Engineer: The target is a nucleotidyltransferase domain-containing protein from a Chloroflexia bacterium: MRRQVVVERNQSQTIPSEITPEFLDALRANGIVHAYAFGSRTRGEERADSDLDLLVTFDPPVSLLAQFGVANELSALCGCQVDLITDLHPAFAPYIEPTLIPLPLR

The starting nanobody is: QVQLQESGGGLVQAGSSLRLACAATGSTSSISSMGWYRQAPGKQRGMVAIIVGGRNIFYADSVKGRFTISRDNAKNTVYLQMNSLKPEDTATYYCHALRNPRAYSDEGSEDYWGQGTQVTVSS

Co-folded model of the target and the binder:
């Protein structure tokens, strides 16, 4: 796990308030073992209609259809659209990876 | 297949504005992101601004507050409004589009790049 871009973290990145203990329980219940938040909600730059962006690991892996179902469940729970992904394209990865905030799934 | 056509580059003086456009044509139904990258001589290509999924926008720190990316979904066109241009913004600007039903994802993705448009900012 990265800690290479300390300067980016000095720009007030925080766990979004939408990620409540109940939200974390829902992640665990759906077989998610690692999760990171990123995007505008981690920087206080979100609009009311901004997505909640999560990079997650399922164990065991689940189908794409199941992943969309989990995203819909989480969206209903937090009241915002959850964008649930399991990998980052190389065109985005160098710019998003330093901004990832690990979620405490335990 | 997606084709990207860039326009709007040029030579301007510092403090000026330019608006770049990139129109996507072809099989555009699953374009999950569009954006702009730039490469100056002797430098690696770097992200300038991208729109991913519905409304998730990312900017390089060096352009925040000066550049604005927007997308016209009806025309499958992304724009980069570049204000308060500096000599440091001189570069070839490339349009990028990603075709993937899942935003951000690498698996099953298809990358498309434009040929580039030159932006030169004189002091």
């Amino acid at each position: 796990m990265r800690r290479q871009v300390v300067v980016e973290r000095n720009q007030s990145q925080t766990i979004p308030s939408e990620i409540t203990p109940e939200f974390l329980d829902a992640l665990r219940a759906n077989g998610i073992v690692h999760a990171y938040a990123f995007g505008s909600r981690t920087r206080g730059e979100e609009r009311a209609d901004s997505d909640l962006d999560l990079l997650v690991t399922f164990d065991p892996p689940v189908s794409l259809l199941a992943q969309f179902g989990v995203a819909n469940e989480l969206s209903a729970l937090c009241g915002c659209q959850v964008d649930l992904i399991t990998d980052l394209h190389p065109a985005f990865a160098p710019y998003i990876e330093p901004t990832l905030i690990p979620l405490p799934l335990r | 297949q997606v084709q990207l056509q860039e326009s709007g580059g040029g030579l301007v003086q510092a403090g000026s504005s330019l608006r770049l456009a990139c129109a996507a044509t072809g099989s555009t139904s699953s374009i999950s992101s569009m954006g702009w990258y730039r490469q100056a001589p002797g430098k690696q290509r770097g992200m300038v601004a991208i729109i991913v999924g519905g409304r998730n926008i990312f900017y390089a720190d060096s352009v925040k507050g000066r550049f604005t990316i927007s997308r016209d979904n009806a025309k499958n066109t992304v724009y980069l409004q570049m204000n308060s241009l500096k000599p440091e913004d001189t570069a070839t600007y490339y349009c990028h589009a990603l075709r993937n039903p899942r935003a951000y994802s690498d698996e099953g993705s298809e990358d498309y790049w434009g040929q580039g448009t030159q932006v030169t900012v004189s002091s």

Where do they meet?

Analyst: The nanobody covers the target's loop from Thr86 to Phe92, nearby strand residues such as Ile85, and helical residues including Gln67, Phe68, Tyr95 and Ile96. CDR3 supplies most contacts, and numbering is sequential along each chain. All structures and binding effects here are computed predictions, with none measured in a laboratory.

Engineer: Each trial changes the template, the best design so far. First comes Asp106Asn + Ser109Asp in CDR3. Asp106 rests against the target's His89 and Pro90, with a backbone hydrogen bond to Asp87, while Ser109 hydrogen-bonds to His89.

Analyst: The pair is a predicted loss. No reliable pose emerges, so neither the contacts nor the responsible change can be identified.

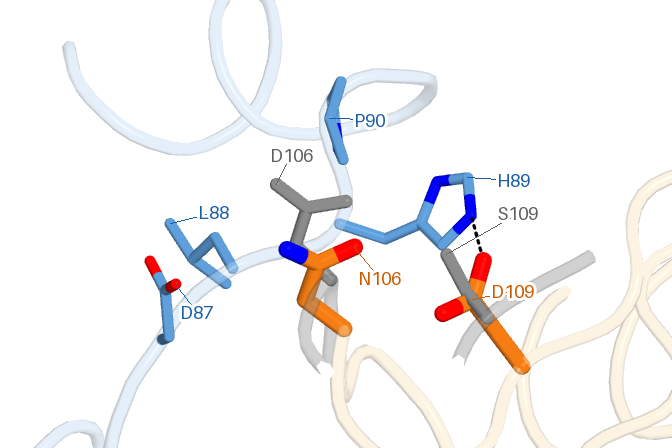
Asp106Asn + Ser109Asp near the target's Asp87, His89 and Pro90, with old side chains gray, new ones orange and target residues blue. Throughout, dashed lines are the polar contacts of just the one model drawn; a bond that most other predictions lack is treated as absent in the text.

Engineer: What about Leu98Ile? This CDR3 leucine lies against the target's His89 and Phe92.

Analyst: It is predicted to bind better and becomes the template. Isoleucine keeps both partners, and its earlier branching may fit these rings better. The contacts don't establish why, since binder Asn56 loses its hydrogen bond to Asp53 and binder Tyr104 leaves Ile85.

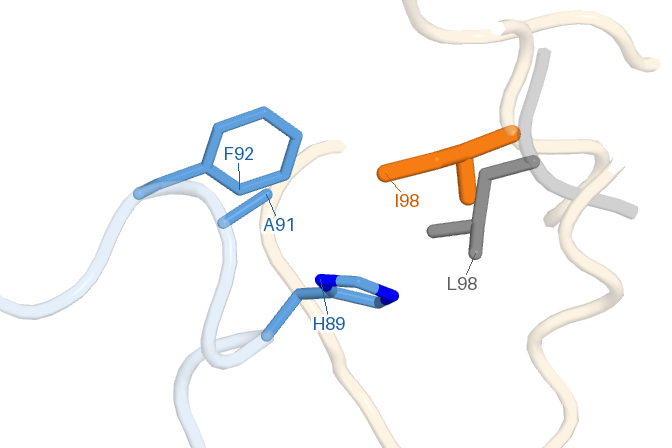
Leu98Ile beside the target's His89, Ala91 and Phe92.

Engineer: Binder Asp111, also in CDR3, hydrogen-bonds to His89. How does Asp111Glu fare?

Analyst: It is expected to hurt. Glutamate keeps the bond and adds packing against His89, so the contacts leave the loss unexplained. A longer side chain may cost more to hold still.

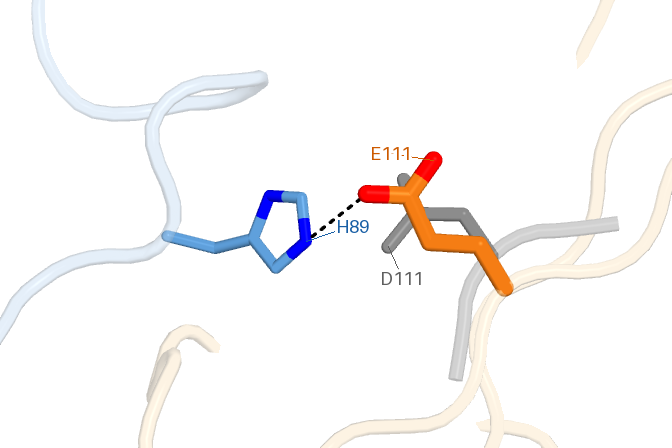
Asp111Glu with the target's His89.

Engineer: Phe58Glu replaces a CDR2 ring that sits against the target's Tyr95 and Ile96.

Analyst: That makes a poorer predicted binder. The pose shifts, and Glu58 forms a salt bridge with the target's Arg43. The charge pair apparently cannot repay the lost hydrophobic packing.

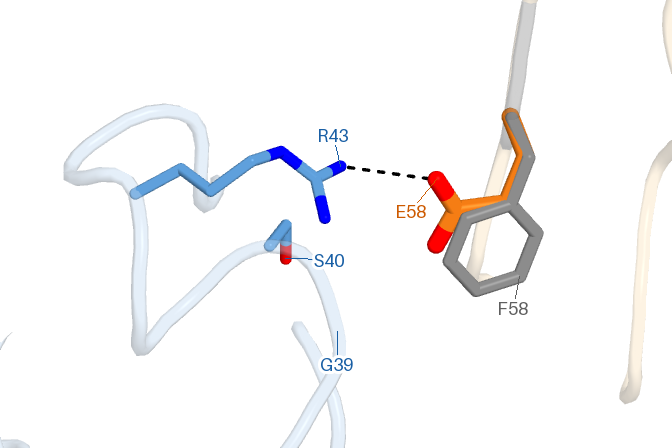
Phe58Glu near the target's Gly39, Ser40 and Arg43, with the old binder laid onto the new pose.

Engineer: And Ala103Gly + Glu107Gln in CDR3? Ala103 grazes the target's Asp83 and Ile85. Glu107 makes a backbone hydrogen bond to Asp87, with their negative charges close together.

Analyst: Together they give a predicted loss. Gln107 sheds the charge but also the bond, and binder Ile50 and Arg102 lose packing against Phe92 and Ile85, respectively. Glycine may loosen the loop, though this trial cannot separate the changes.

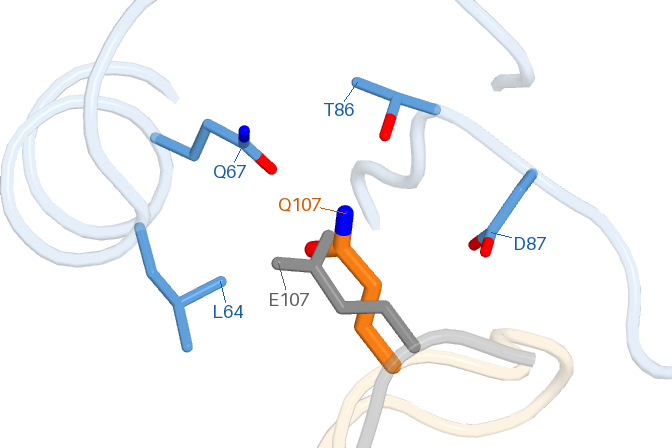
Glu107Gln near the target's Leu64, Gln67, Thr86 and Asp87.

Engineer: Tyr104 in CDR3 nestles among the target's Phe38, Phe92 and Ile96, and its backbone hydrogen-bonds to that of His89. What happens with Tyr104Lys?

Analyst: The predicted loss is large, and the complex cannot be modelled with confidence. A flexible, charged chain is probably a poor substitute for a ring in these hydrophobic surroundings.

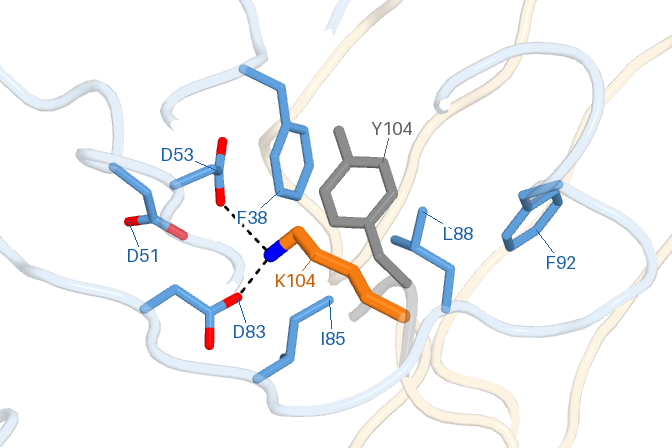
Tyr104Lys with target residues including Phe38, Asp53, Ile85 and Phe92.

Engineer: Ile51Phe changes a CDR2 residue with no lasting hold on the target.

Analyst: It is predicted to bind worse. Phenylalanine makes no consistent contact either, so any explanation is indirect, perhaps crowding within the nanobody.

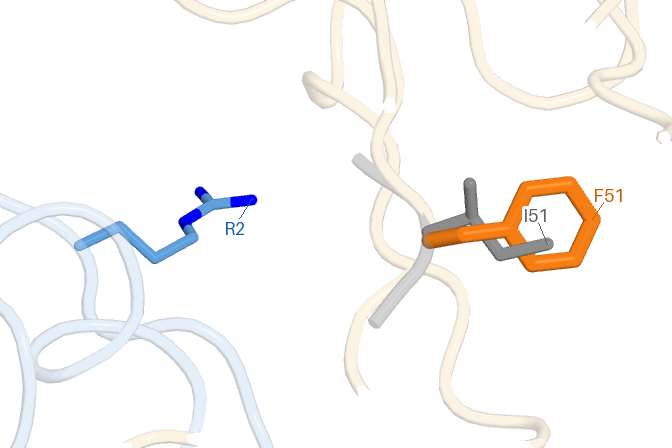
Ile51Phe with the target's Arg2.

Engineer: Arg102 in CDR3 hydrogen-bonds to the target's Gln67 and the Leu84 backbone, while lying against Phe68 and Ile85. What does Arg102Trp do?

Analyst: It gives a much poorer predicted binder, with no dependable pose. Tryptophan's rigid bulk probably cannot reproduce arginine's combination of a slender stem and a hydrogen-bonding tip.

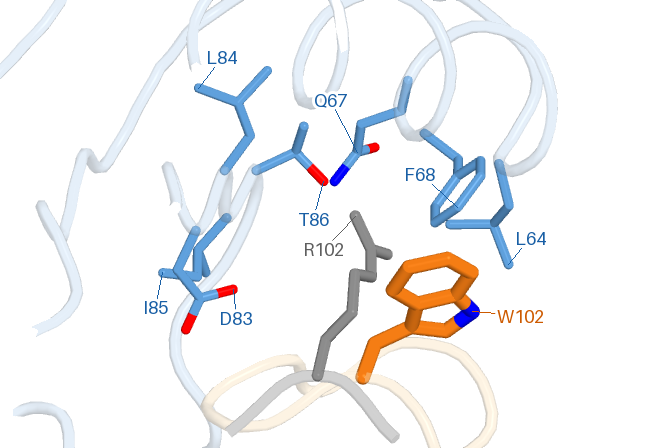
Arg102Trp among the target's Gln67, Phe68, Leu84 and Ile85.

Engineer: And a smaller ring in place of that arginine, Arg102Tyr?

Analyst: This is expected to hurt. In a shifted pose, tyrosine meets the target's Leu64 and Phe68 but makes neither of arginine's hydrogen bonds. Packing alone seems insufficient here.

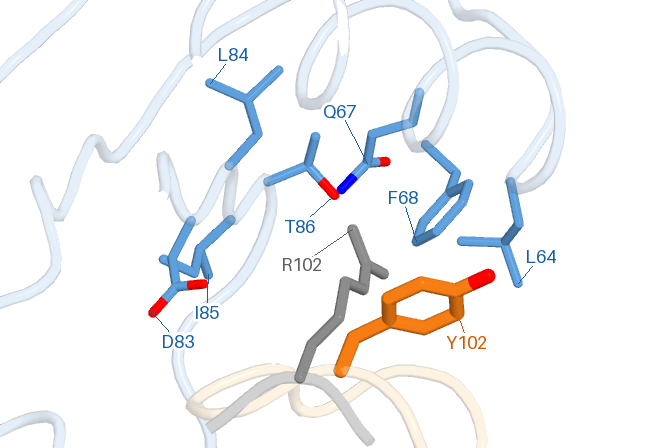
Arg102Tyr near the target's Leu64, Gln67, Phe68 and Leu84.

Engineer: Next is Pro101Tyr + Ala103Gly in CDR3. Pro101 has no regular target partner, and Ala103 only brushes Asp83 and Ile85.

Analyst: The combination is predicted to bind worse. Neither replacement gains a firm contact, and binder Ser105 loses its hydrogen bond to Asp87. Removing proline and adding glycine could each make the loop floppier.

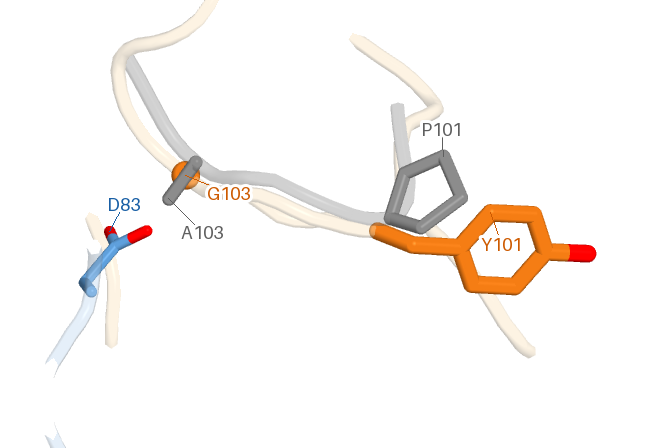
Pro101Tyr + Ala103Gly with the target's Asp83.

Engineer: How about Ser30Gly in CDR1, where serine makes no persistent contact with the target?

Analyst: It is a predicted gain, and the template now carries it alongside Leu98Ile. Gly30 also stays clear of the target, so contacts offer no explanation. Glycine might permit a more comfortable CDR1 backbone shape.

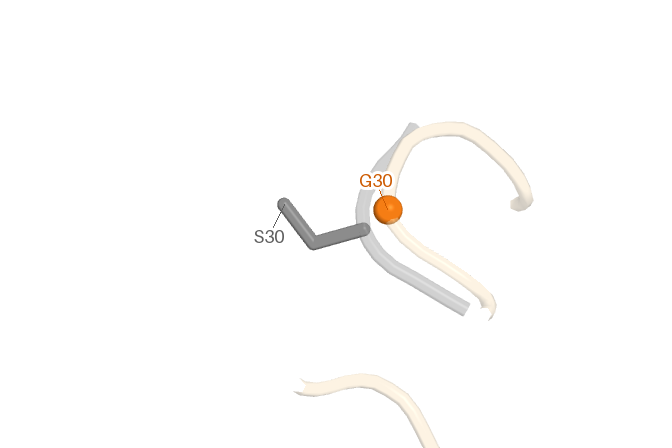
Ser30Gly, with no target residue close enough to be drawn.

Engineer: Consider Asp106Tyr + Glu107Gln. Both binder acids make backbone hydrogen bonds to the target's Asp87 and sit near its negative charge. Asp106 also leans on His89 and Pro90.

Analyst: This is a better predicted binder, and both changes join the template. The backbone bonds survive, Tyr106 packs against His89 and Pro90, and the like-charge pairings disappear. Reduced repulsion is a plausible reason, but neither change earns the credit alone. Glu107Gln with Ala103Gly and Asp106Asn with Ser109Asp are both predicted losses, so the accompanying changes appear to matter.

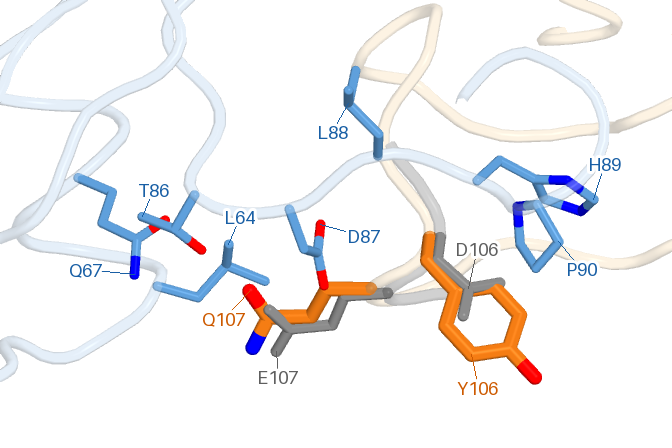
Asp106Tyr + Glu107Gln near the target's Asp87, His89 and Pro90.

Engineer: What does Tyr104Asp do to the ring lodged among the target's Phe38, Phe92 and Ile96?

Analyst: It is predicted to bind far worse. The pose moves, taking Asp104 over to the target's Leu64, Gln67 and Thr86. It hydrogen-bonds to the last two, but binder Arg102 loses its bond to Gln67. As with lysine, a charged residue seems unable to replace the ring's hydrophobic packing.

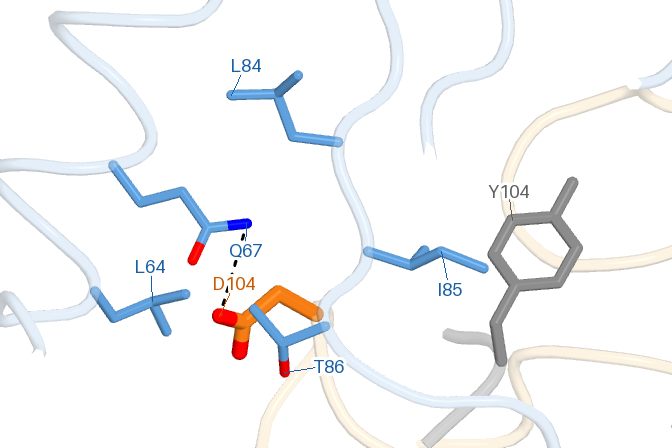
Tyr104Asp near the target's Leu64, Gln67 and Thr86, with the old binder laid onto the new pose.

Engineer: Asn56 in CDR2 has no stable target contact in this template. What about Asn56Arg?

Analyst: Predicted binding is about the same, so the template stays. Arg56 lies near the target's similarly charged Arg43, with no evident benefit or penalty.

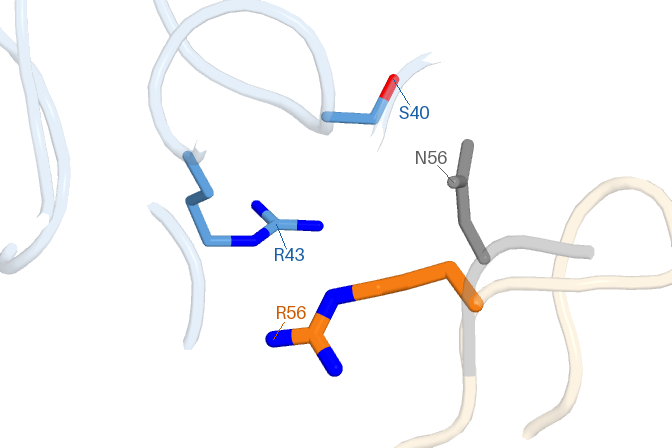
Asn56Arg near the target's Ser40 and Arg43.

Engineer: Asn56His + Ser105Leu changes that same asparagine and a CDR3 serine that touches Ile85 and hydrogen-bonds to Asp87.

Analyst: The pair is expected to hurt. His56 just reaches the target's Asp53. Leu105 keeps Ile85 but lacks the hydroxyl for Asp87, and binder Arg102 loses its packing against Phe68 and Ile85. The serine's replacement is a plausible cause, though it is not tested alone.

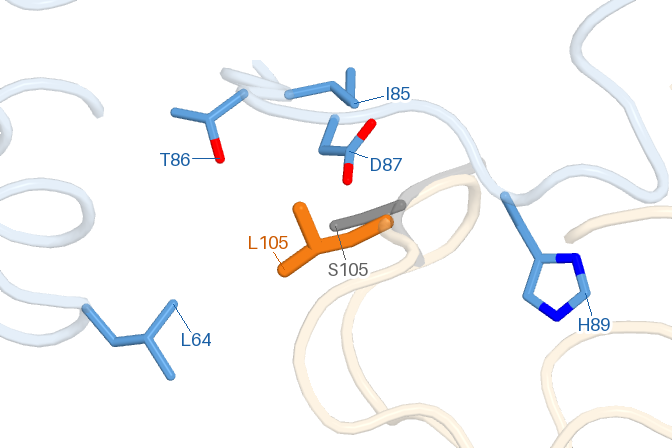
Ser105Leu near the target's Ile85, Thr86 and Asp87.

Engineer: And Ser105Tyr + Tyr106Phe? Ser105 has those same partners, while Tyr106 rests on His89 and Pro90 and bonds to Asp87 through its backbone.

Analyst: They bring a large predicted loss. Phe106 keeps similar contacts, while Tyr105 packs against Ile85 and Asp87 and hydrogen-bonds to Thr86 instead. Binder Arg102 loses both its Gln67 bond and its Ile85 contact. Bulk at 105 may displace it, although the missing hydroxyl at 106 could contribute.

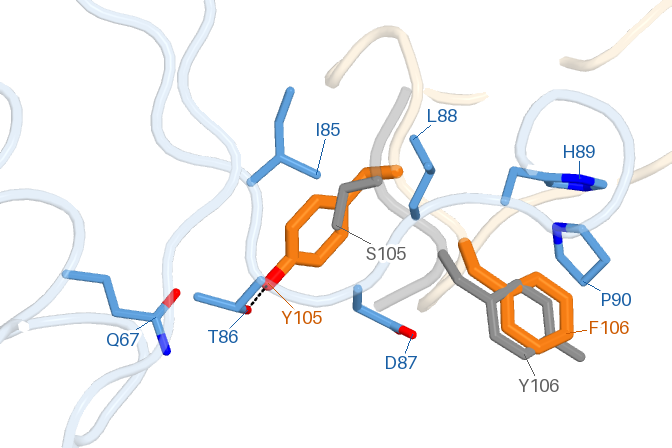
Ser105Tyr + Tyr106Phe near the target's Ile85, Thr86, Asp87, His89 and Pro90.

Engineer: Arg102Leu puts a plain hydrocarbon where arginine bonds to Gln67 and Leu84 and touches Phe68 and Ile85. How does it compare?

Analyst: It is a poorer predicted binder. Leucine contacts the target's Leu64 and Phe68 without either hydrogen bond, and binder Ser105 lets go of Ile85 and Asp87. As with tyrosine, hydrophobic contact seems not to replace arginine's polar tip.

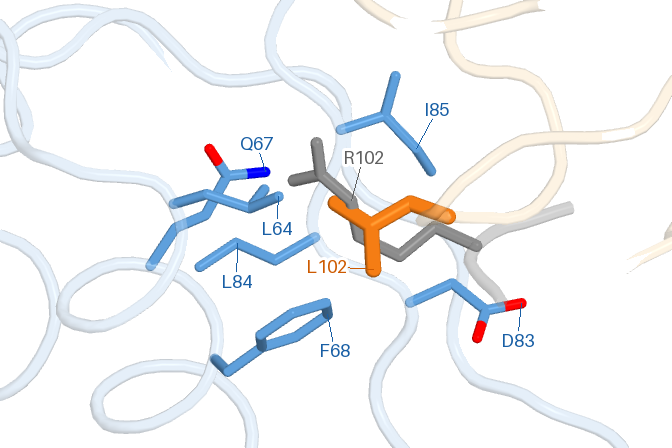
Arg102Leu near the target's Leu64, Gln67, Phe68 and Leu84.

Engineer: Which design comes out best overall?

Analyst: The one carrying Ser30Gly + Leu98Ile + Asp106Tyr + Glu107Gln. It is predicted to bind far better than the start, with moderate confidence in the modelled interface. Its sequence is: QVQLQESGGGLVQAGSSLRLACAATGSTSGISSMGWYRQAPGKQRGMVAIIVGGRNIFYADSVKGRFTISRDNAKNTVYLQMNSLKPEDTATYYCHAIRNPRAYSYQGSEDYWGQGTQVTVSS

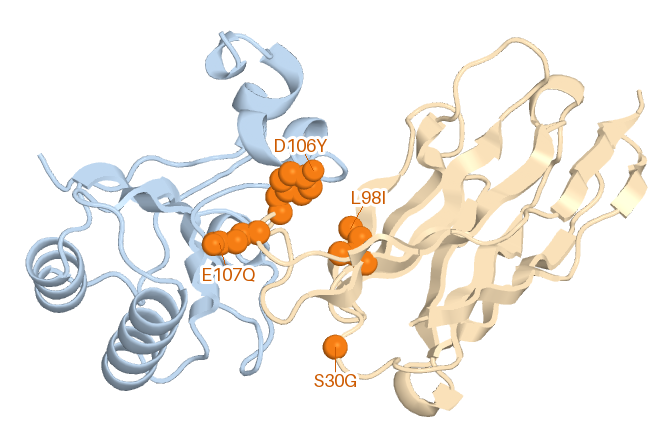
The whole final complex, with the target pale blue, the binder pale orange and side chains that differ from the start as orange spheres.

Engineer: So what does this target want from a binder?

Analyst: The predictions favor hydrophobic cover for its Phe38, Phe92, Tyr95 and Ile96. On the binder, that means the tyrosine ring at 104, phenylalanine at 58 and isoleucine over leucine at 98, with Met47, Ile50 and Val52 adding packing.

They also favor specific polar partners: binder Arg102 for the target's Gln67 and Leu84 backbone, and the shorter acid, Asp111, for His89. Beside the target's Asp87, they favor the neutral pair Tyr106 and Gln107, and probably a small hydrogen-bonding serine at 105. Away from the interface, Gly30 and Ile51 are preferred for unclear reasons.

The changes to avoid, on these predictions, are charges at 58 or 104 and rings or leucine at 102. Bulk at 105 and glycine at 103 are also suspect, though both appear only in paired changes.